Scientist: This site on ribosomal protein S18 acetylase RimI, from Daejeonella, presents a strand edge whose backbone needs hydrogen-bond partners, surrounded by charges of both signs. How does a minibinder accommodate that mixture?

The target is: MSESNQIAVHIRESRPEDCEEVVALLQQLWPDRELNQTALKEAFLRSFKLEGHIIRVAVQGNRLVGLCSISIRNNLKAEGNLANIDELVVDESMRSQRIGKQLLDDAEEIVKMHGCQVLGLESSFHRVDAHRFYEENGYWKQGYYILRDLD

The starting binder is: ELRIYVDDDGELWASYDGDPVKLDVDNLARLDVEYDPDDDLLDVRVAYYPADNPNELDRVLVIFNVS

Structure prediction before any mutation:
Amino acid sequence: MSESNQIAVHIRESRPEDCEEVVALLQQLWPDRELNQTALKEAFLRSFKLEGHIIRVAVQGNRLVGLCSISIRNNLKAEGNLANIDELVVDESMRSQRIGKQLLDDAEEIVKMHGCQVLGLESSFHRVDAHRFYEENGYWKQGYYILRDLD
Amino acid sequence: ELRIYVDDDGELWASYDGDPVKLDVDNLARLDVEYDPDDDLLDVRVAYYPADNPNELDRVLVIFNVS
């Protein structure tokens, strides 16, 4: 019997081979949403062909346990590159292991390397635990995200 | 006791109280350690550039339970 009082997690860029595990993680982020898995896989694979799209994954052993997706775009108000966290999810089994903060710190360093001075995200009003997490990490609420469905 | 050392084969390790973990990193860029007294956790955080992908900054986080 081997007892270990440590956990080791690697953070790296995602690869096309991660597709199935990425889909599984994203389902945890949107548990009540019916996913079009074909469209999601196509969007994931397309991201590797687009500039300004970066997907970072946290890996324990051979298993993906977290994901942070980042988009960087030219923005007139920012007078340059603006970065956004599009998804941040940690596998339910690992949430008490501080992986979310490590993914956030990683994303912040990556976007600084791309010349961004601001990193933003959108979070639904009902995600109180997520709001506290981001506030504890220096994020502040700027305004509302306003939508219209298009036909 | 936390120890961070390189073995005879040039591999980087972290060990707490004789519980070693190979960090399995190349081209070390940064290493830091943080103790969280609320949870009795010791974080060893490494940033590095992999030899087979040297423009990609990667990380290892090792969390030791020190209680």

Colleague: The binder pairs its sixth strand with the target's edge, from Asn5 to Ile11, while neighboring strands and loops meet the surrounding side chains. All structures here are computed models, and the binding effects are predicted from them, not measured.

Scientist: What happens with binder edits Arg30His/Glu56His, in strand 4 and a loop?

Colleague: The variant ranks lower. Binder Arg30's salt bridge with target Glu109 becomes a hydrogen bond. His56 removes an acid from beside target Glu13, but that relief apparently cannot compensate.

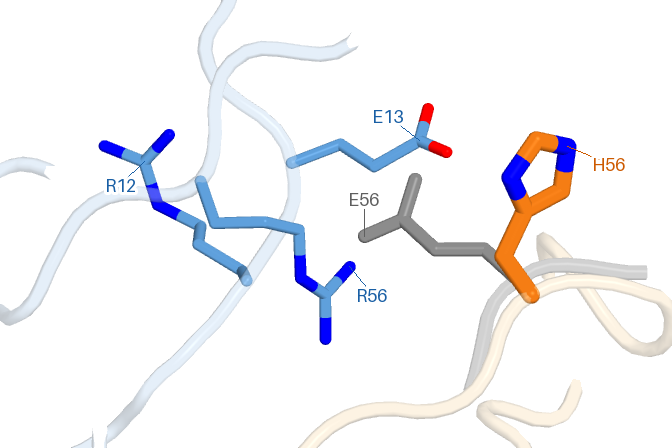
Glu56His near target Arg12, Glu13 and Arg56, with the old side chain gray, the new one orange and target residues blue. Each close-up shows one of several predicted models, with close polar atoms joined by dashes; the text follows the consensus of the predictions, so the two can differ.

Scientist: And Asp36Trp/Phe64Ser, in strands 4 and 6?

Colleague: Predicted binding is greatly reduced, and no reliable complex emerges. Binder Asp36 normally pairs with target Arg98, and Phe64 rests against target Gln6. Losing either the charge or the ring could be responsible.

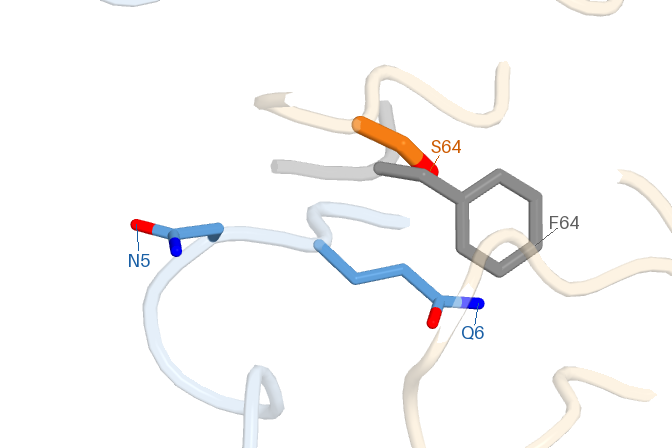
Phe64Ser near target Asn5 and Gln6.

Scientist: What about Arg59Tyr/Val60Tyr, on the pairing strand?

Colleague: It is predicted to be neutral, so the starting design remains the baseline. Binder Tyr59 keeps the backbone pairing but trades salt bridges with target Asp106 and Glu109 for a hydrogen bond to the latter. Binder Tyr60 spreads beyond target His10 onto Ala8 and Val9. Wider packing may offset the lost charge.

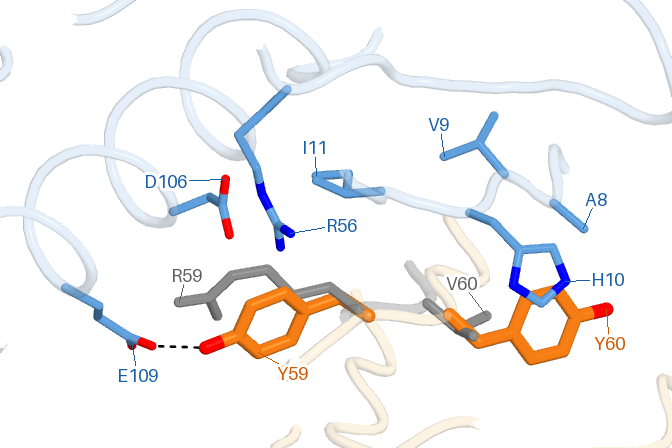
Arg59Tyr/Val60Tyr with target Ala8, Val9, His10, Asp106 and Glu109.

Scientist: How does Leu23Thr/Asp43Tyr fare, in a loop and strand 5?

Colleague: It ranks far lower, with no dependable placement. In the baseline, binder Leu23 only grazes target His10, while Asp43 forms a salt bridge with target Arg98. Tyrosine might be too bulky there, though the edits cannot be separated.

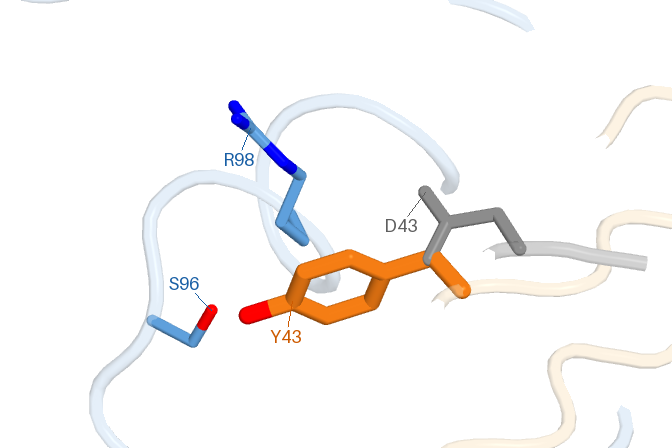
Asp43Tyr near target Ser96 and Arg98.

Scientist: And Asp36Glu/Glu56Asn?

Colleague: The predicted effect is negative. Binder Glu36 touches target Arg98 but loses the salt bridge, although binder Asp39 picks one up. Asn56 still hydrogen-bonds to target Glu13. The longer acid may fit poorly, or the charge at binder position 56 may matter.

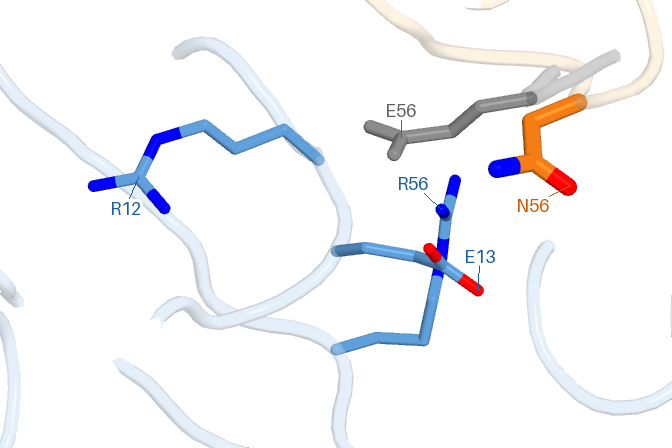
Glu56Asn near target Arg12, Glu13 and Arg56.

Scientist: What comes of Asp36Gln/Asp39Trp/Val62Phe?

Colleague: It is predicted to be strongly deleterious, leaving the binder's position uncertain. It strips away acids near target Arg98 and puts a large ring where binder Val62 fits against target Gln6 and Ala8. Lost attraction and crowding are both plausible.

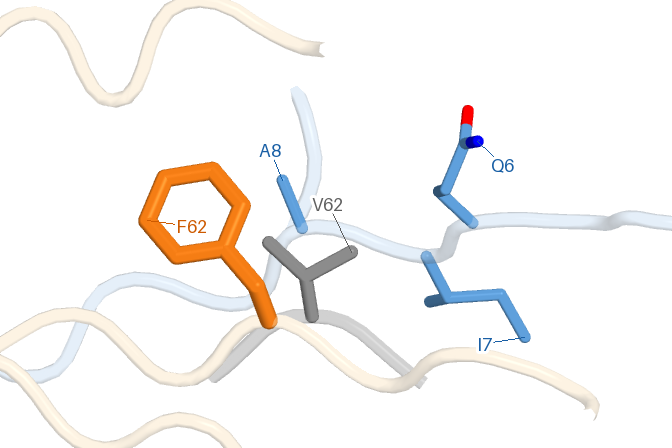
Val62Phe near target Gln6, Ile7 and Ala8.

Scientist: What about Leu61Ile/Phe64Trp, both on the pairing strand?

Colleague: Predicted binding is improved, and this becomes the baseline. Binder Ile61 keeps its backbone bond to target Val9 and contact with Gln102, and adds target Ile11. Trp64 lies against target Gln6 as phenylalanine does, and binder Asp43 gains a hydrogen bond to target Gln102. Isoleucine's branched shape suits strands and may help, but neither edit is isolated.

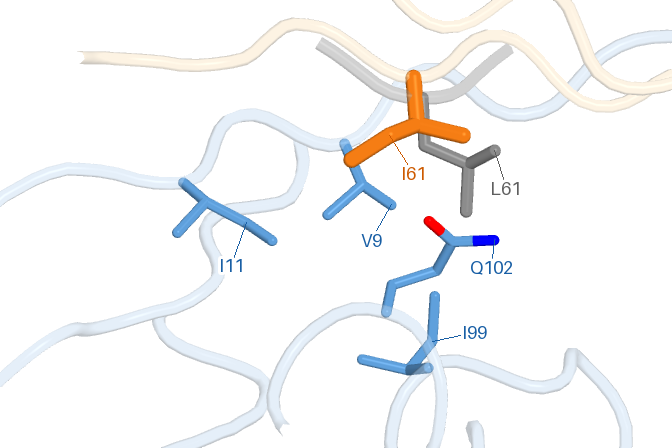
Leu61Ile among target Val9, Ile11, Ile99 and Gln102.

Scientist: And Asp39Asn/Ile63Val, in a loop and the pairing strand?

Colleague: Predicted binding is essentially unchanged, so the baseline stays. Binder Val63 preserves the backbone bond to target Ile7. Asn39 gives up the baseline's salt bridge with target Arg98, suggesting that this particular link is dispensable.

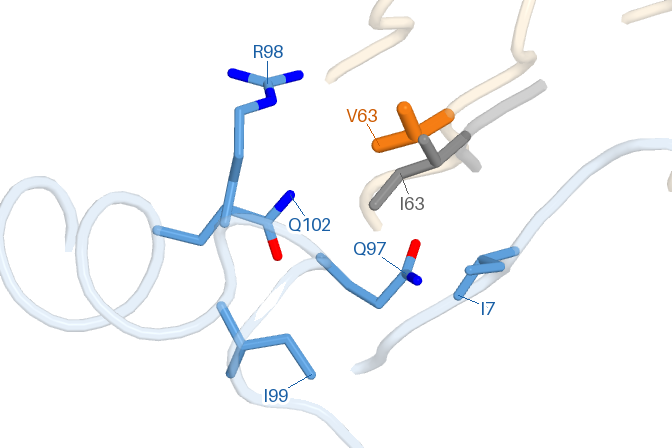
Ile63Val near target Ile7, Gln97 and Arg98.

Scientist: How about Arg30Lys/Asp58Leu?

Colleague: That ranks far lower and yields no trustworthy arrangement. In the baseline, binder Arg30 pairs with target Glu109, and Asp58 lies against target Arg12. Lysine keeps the charge with less reach, while leucine removes an acid from a basic neighborhood. Either could hurt.

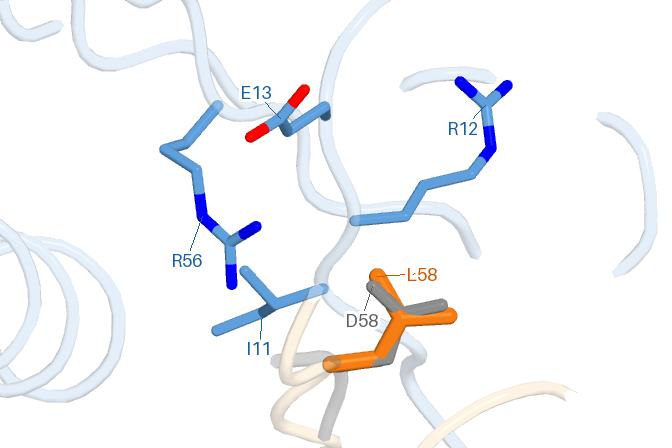
Asp58Leu laid onto the earlier design's pose, near target Arg12 and Arg56.

Scientist: What does Asp58Ile/Trp64Phe do?

Colleague: The predicted effect is strongly negative. The new side chains still touch target Arg12 and Gln6 respectively, so their own contacts explain little. Elsewhere, binder Asp19, Leu57 and Arg59 lose interactions with target Asn5, Glu109 and Ile11 respectively, hinting at a poorer overall fit.

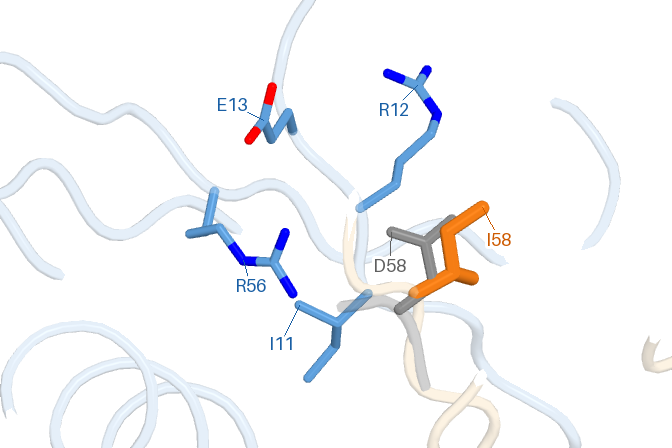
Asp58Ile near target Ile11, Arg12, Glu13 and Arg56.

Scientist: And Arg30Tyr/Glu56Val?

Colleague: Predicted binding is reduced. Binder Tyr30 touches and hydrogen-bonds to target Glu109 but cannot form arginine's salt bridge. Val56 stays against target Glu13 without the hydrogen bond to its backbone. Mere contact seems a poor substitute for these polar interactions.

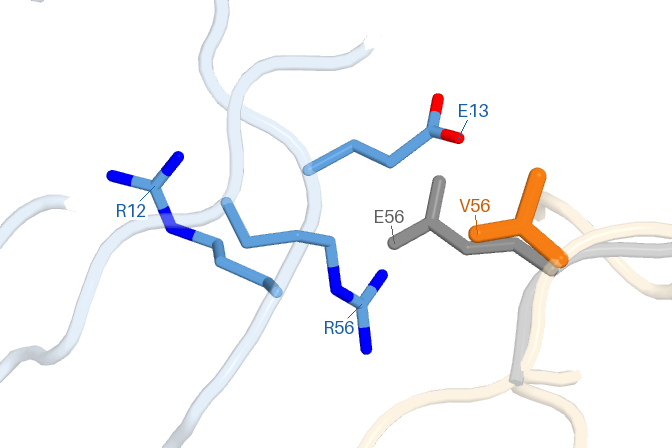
Glu56Val near target Arg12, Glu13 and Arg56.

Scientist: What about Asp19Thr/Val21Thr/Arg59Asn, in strands 3 and 6?

Colleague: The variant ranks much lower, and its binding geometry is unresolved. Binder Asp19 and Val21 ordinarily meet target Ser4 through Gln6, while Arg59 engages target Asp106 and Glu109. The edits may loosen both ends of the paired strand at once.

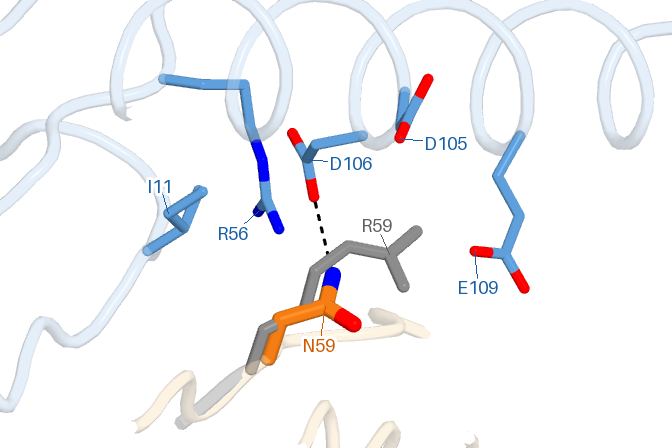
Arg59Asn near target Ile11, Asp106 and Glu109.

Scientist: And Arg30Pro/Glu56Ser?

Colleague: It is predicted to be highly deleterious, with no convincing docked structure. Proline cannot supply the charge that meets target Glu109, and it lacks the backbone hydrogen used in sheets, so it may distort the binder. Serine may also be too short to reach target Glu13.

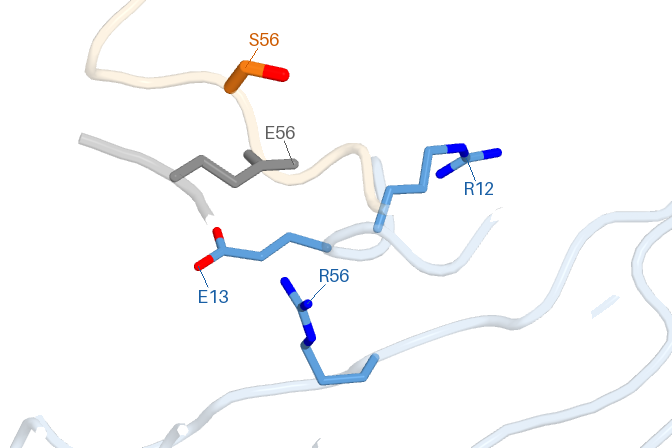
Glu56Ser laid onto the earlier design's pose, near target Arg12, Glu13 and Arg56.

Scientist: How does Arg45Ser/Arg59Met do, in strands 5 and 6?

Colleague: It ranks lower. Binder position 45 only brushes target Gln102 either way. Met59 retains backbone pairing and packing with target Ile11 but loses the salt bridges to target Asp106 and Glu109. Leaving those helix acids without that partner is the likelier cost.

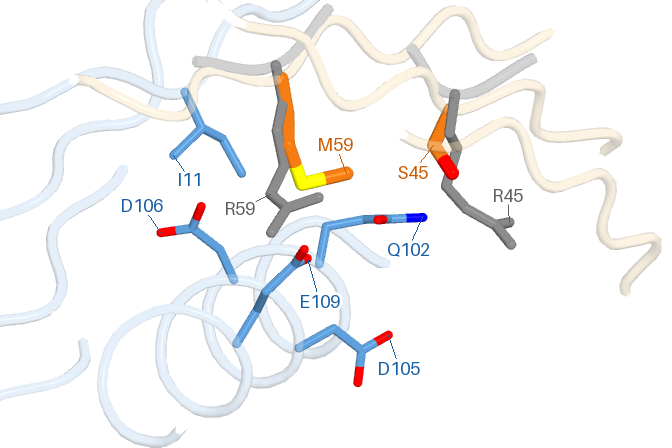
Arg45Ser/Arg59Met with target Ile11, Gln102, Asp106 and Glu109.

Scientist: What about Asn53Tyr/Val60Tyr, in a loop and the pairing strand?

Colleague: The predicted effect is positive, and both edits join the baseline. Binder Asn53 has no stable target contact, whereas Tyr53 lies against target Arg15 and hydrogen-bonds to it, as a ring bearing a hydroxyl can. Tyr60 covers target Ala8 as well as His10, this time with binder Arg59 intact. Either tyrosine may contribute.

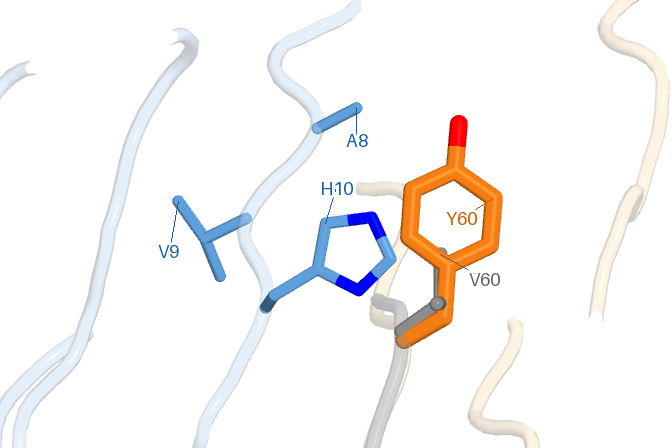
Val60Tyr near target Ala8, Val9 and His10.

Scientist: And Leu41Glu/Tyr53Asp, in strand 5 and that loop?

Colleague: Predicted binding is reduced. Binder Asp53 loses contact with target Arg15. Glu41 touches target Arg98 without forming a salt bridge and loses leucine's contact with target Gln97. Opposite charge nearby is apparently insufficient without suitable reach and shape.

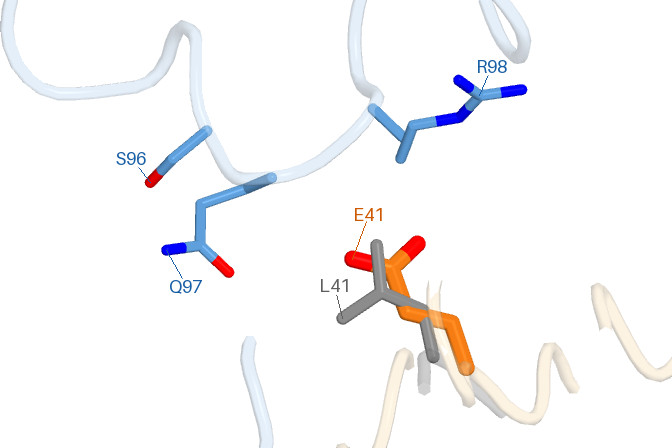
Leu41Glu near target Ser96, Gln97 and Arg98.

Scientist: What happens with Leu41Tyr/Tyr53Arg/Ile61Leu?

Colleague: This is predicted to be deleterious. Binder Arg53 puts positive charge beside target Arg15, which also loses its salt bridge with binder Glu56. Tyr41 gives up target Gln97, and Leu61 loses packing against target Val9 while keeping the backbone bond. Repulsion and poorer packing could both contribute.

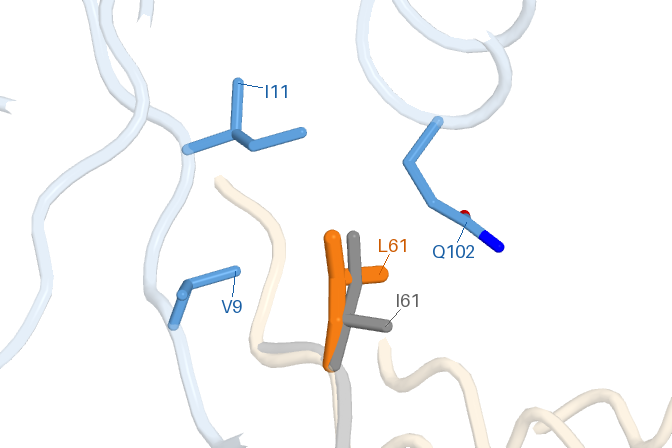
Ile61Leu near target Val9, Ile11 and Gln102.

Scientist: How about Asp43Leu/Tyr48His/Leu57Met, in strand 5 and the following loop?

Colleague: It ranks lower. Binder positions 43 and 48 lose their hydrogen bonds to target Gln102 and His10 respectively, keeping only glancing contact. Met57 retains the backbone bond to target Arg56 but not leucine's packing against target Glu109 and Met113. Any of these losses might matter.

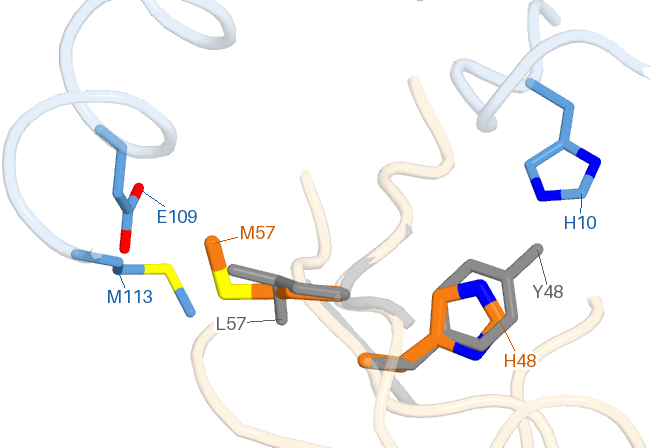
Tyr48His/Leu57Met with target His10, Glu109 and Met113.

Scientist: And Asp43Ile/Arg45Thr/Val46Ala, all in strand 5?

Colleague: The variant ranks higher and becomes the baseline. Binder Ile43 replaces a hydrogen bond to target Gln102 with packing, which leucine there scarcely achieves. Thr45 gives up a salt bridge with target Asp105, and position 46 has no lasting target contact before or after. Strand-favoring isoleucine and threonine may improve the fit, but the credit cannot be divided.

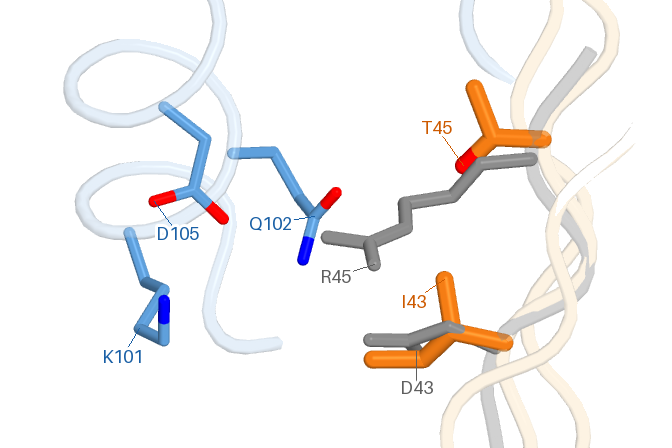
Asp43Ile/Arg45Thr near target Lys101, Gln102 and Asp105.

Scientist: Which design is best overall?

Colleague: That last variant, which ranks far higher than the start and has a confidently predicted interface. It carries Asp43Ile/Arg45Thr/Val46Ala/Asn53Tyr/Val60Tyr/Leu61Ile/Phe64Trp.

Its sequence is: ELRIYVDDDGELWASYDGDPVKLDVDNLARLDVEYDPDDDLLIVTAAYYPADYPNELDRYIVIWNVS

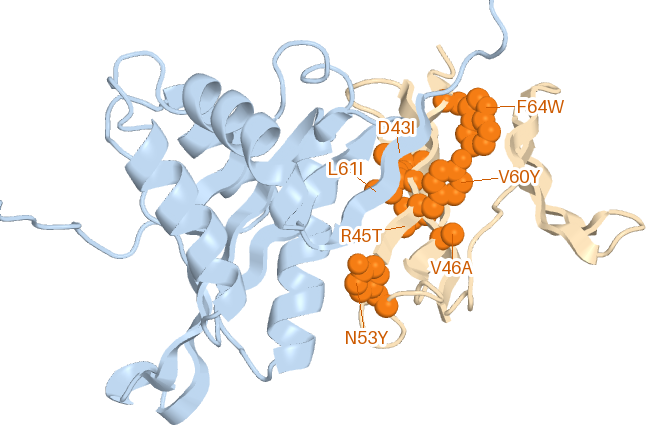
The final complex, with the target pale blue, the binder pale orange and side chains that differ from the start as orange spheres.

Scientist: So what does this target want from a binder?

Colleague: The predictions favor a strand paired through the backbone at binder positions 59, 61 and 63, with branched Ile61 against target Ile11 and aromatic residues at 60 and 64 over target His10 and Gln6. Around it, they favor binder Leu41 against target Arg98, Ile43 against target Gln102 and Leu57 against target Met113, plus tyrosines at 48 and 53 that hydrogen-bond to target His10 and Arg15.

They also favor well-placed charges: binder Arg30 and Arg59 facing the acidic helix around target Glu109, Asp36 facing target Arg98, Glu56 near target Arg15, and Asp58 beside target Arg12 and Arg56. Because the edits come in groups, each preference is an inference. On that basis, avoid neutralizing those binder charges, placing either charge at 53, making 58 hydrophobic, or putting proline into strand 4.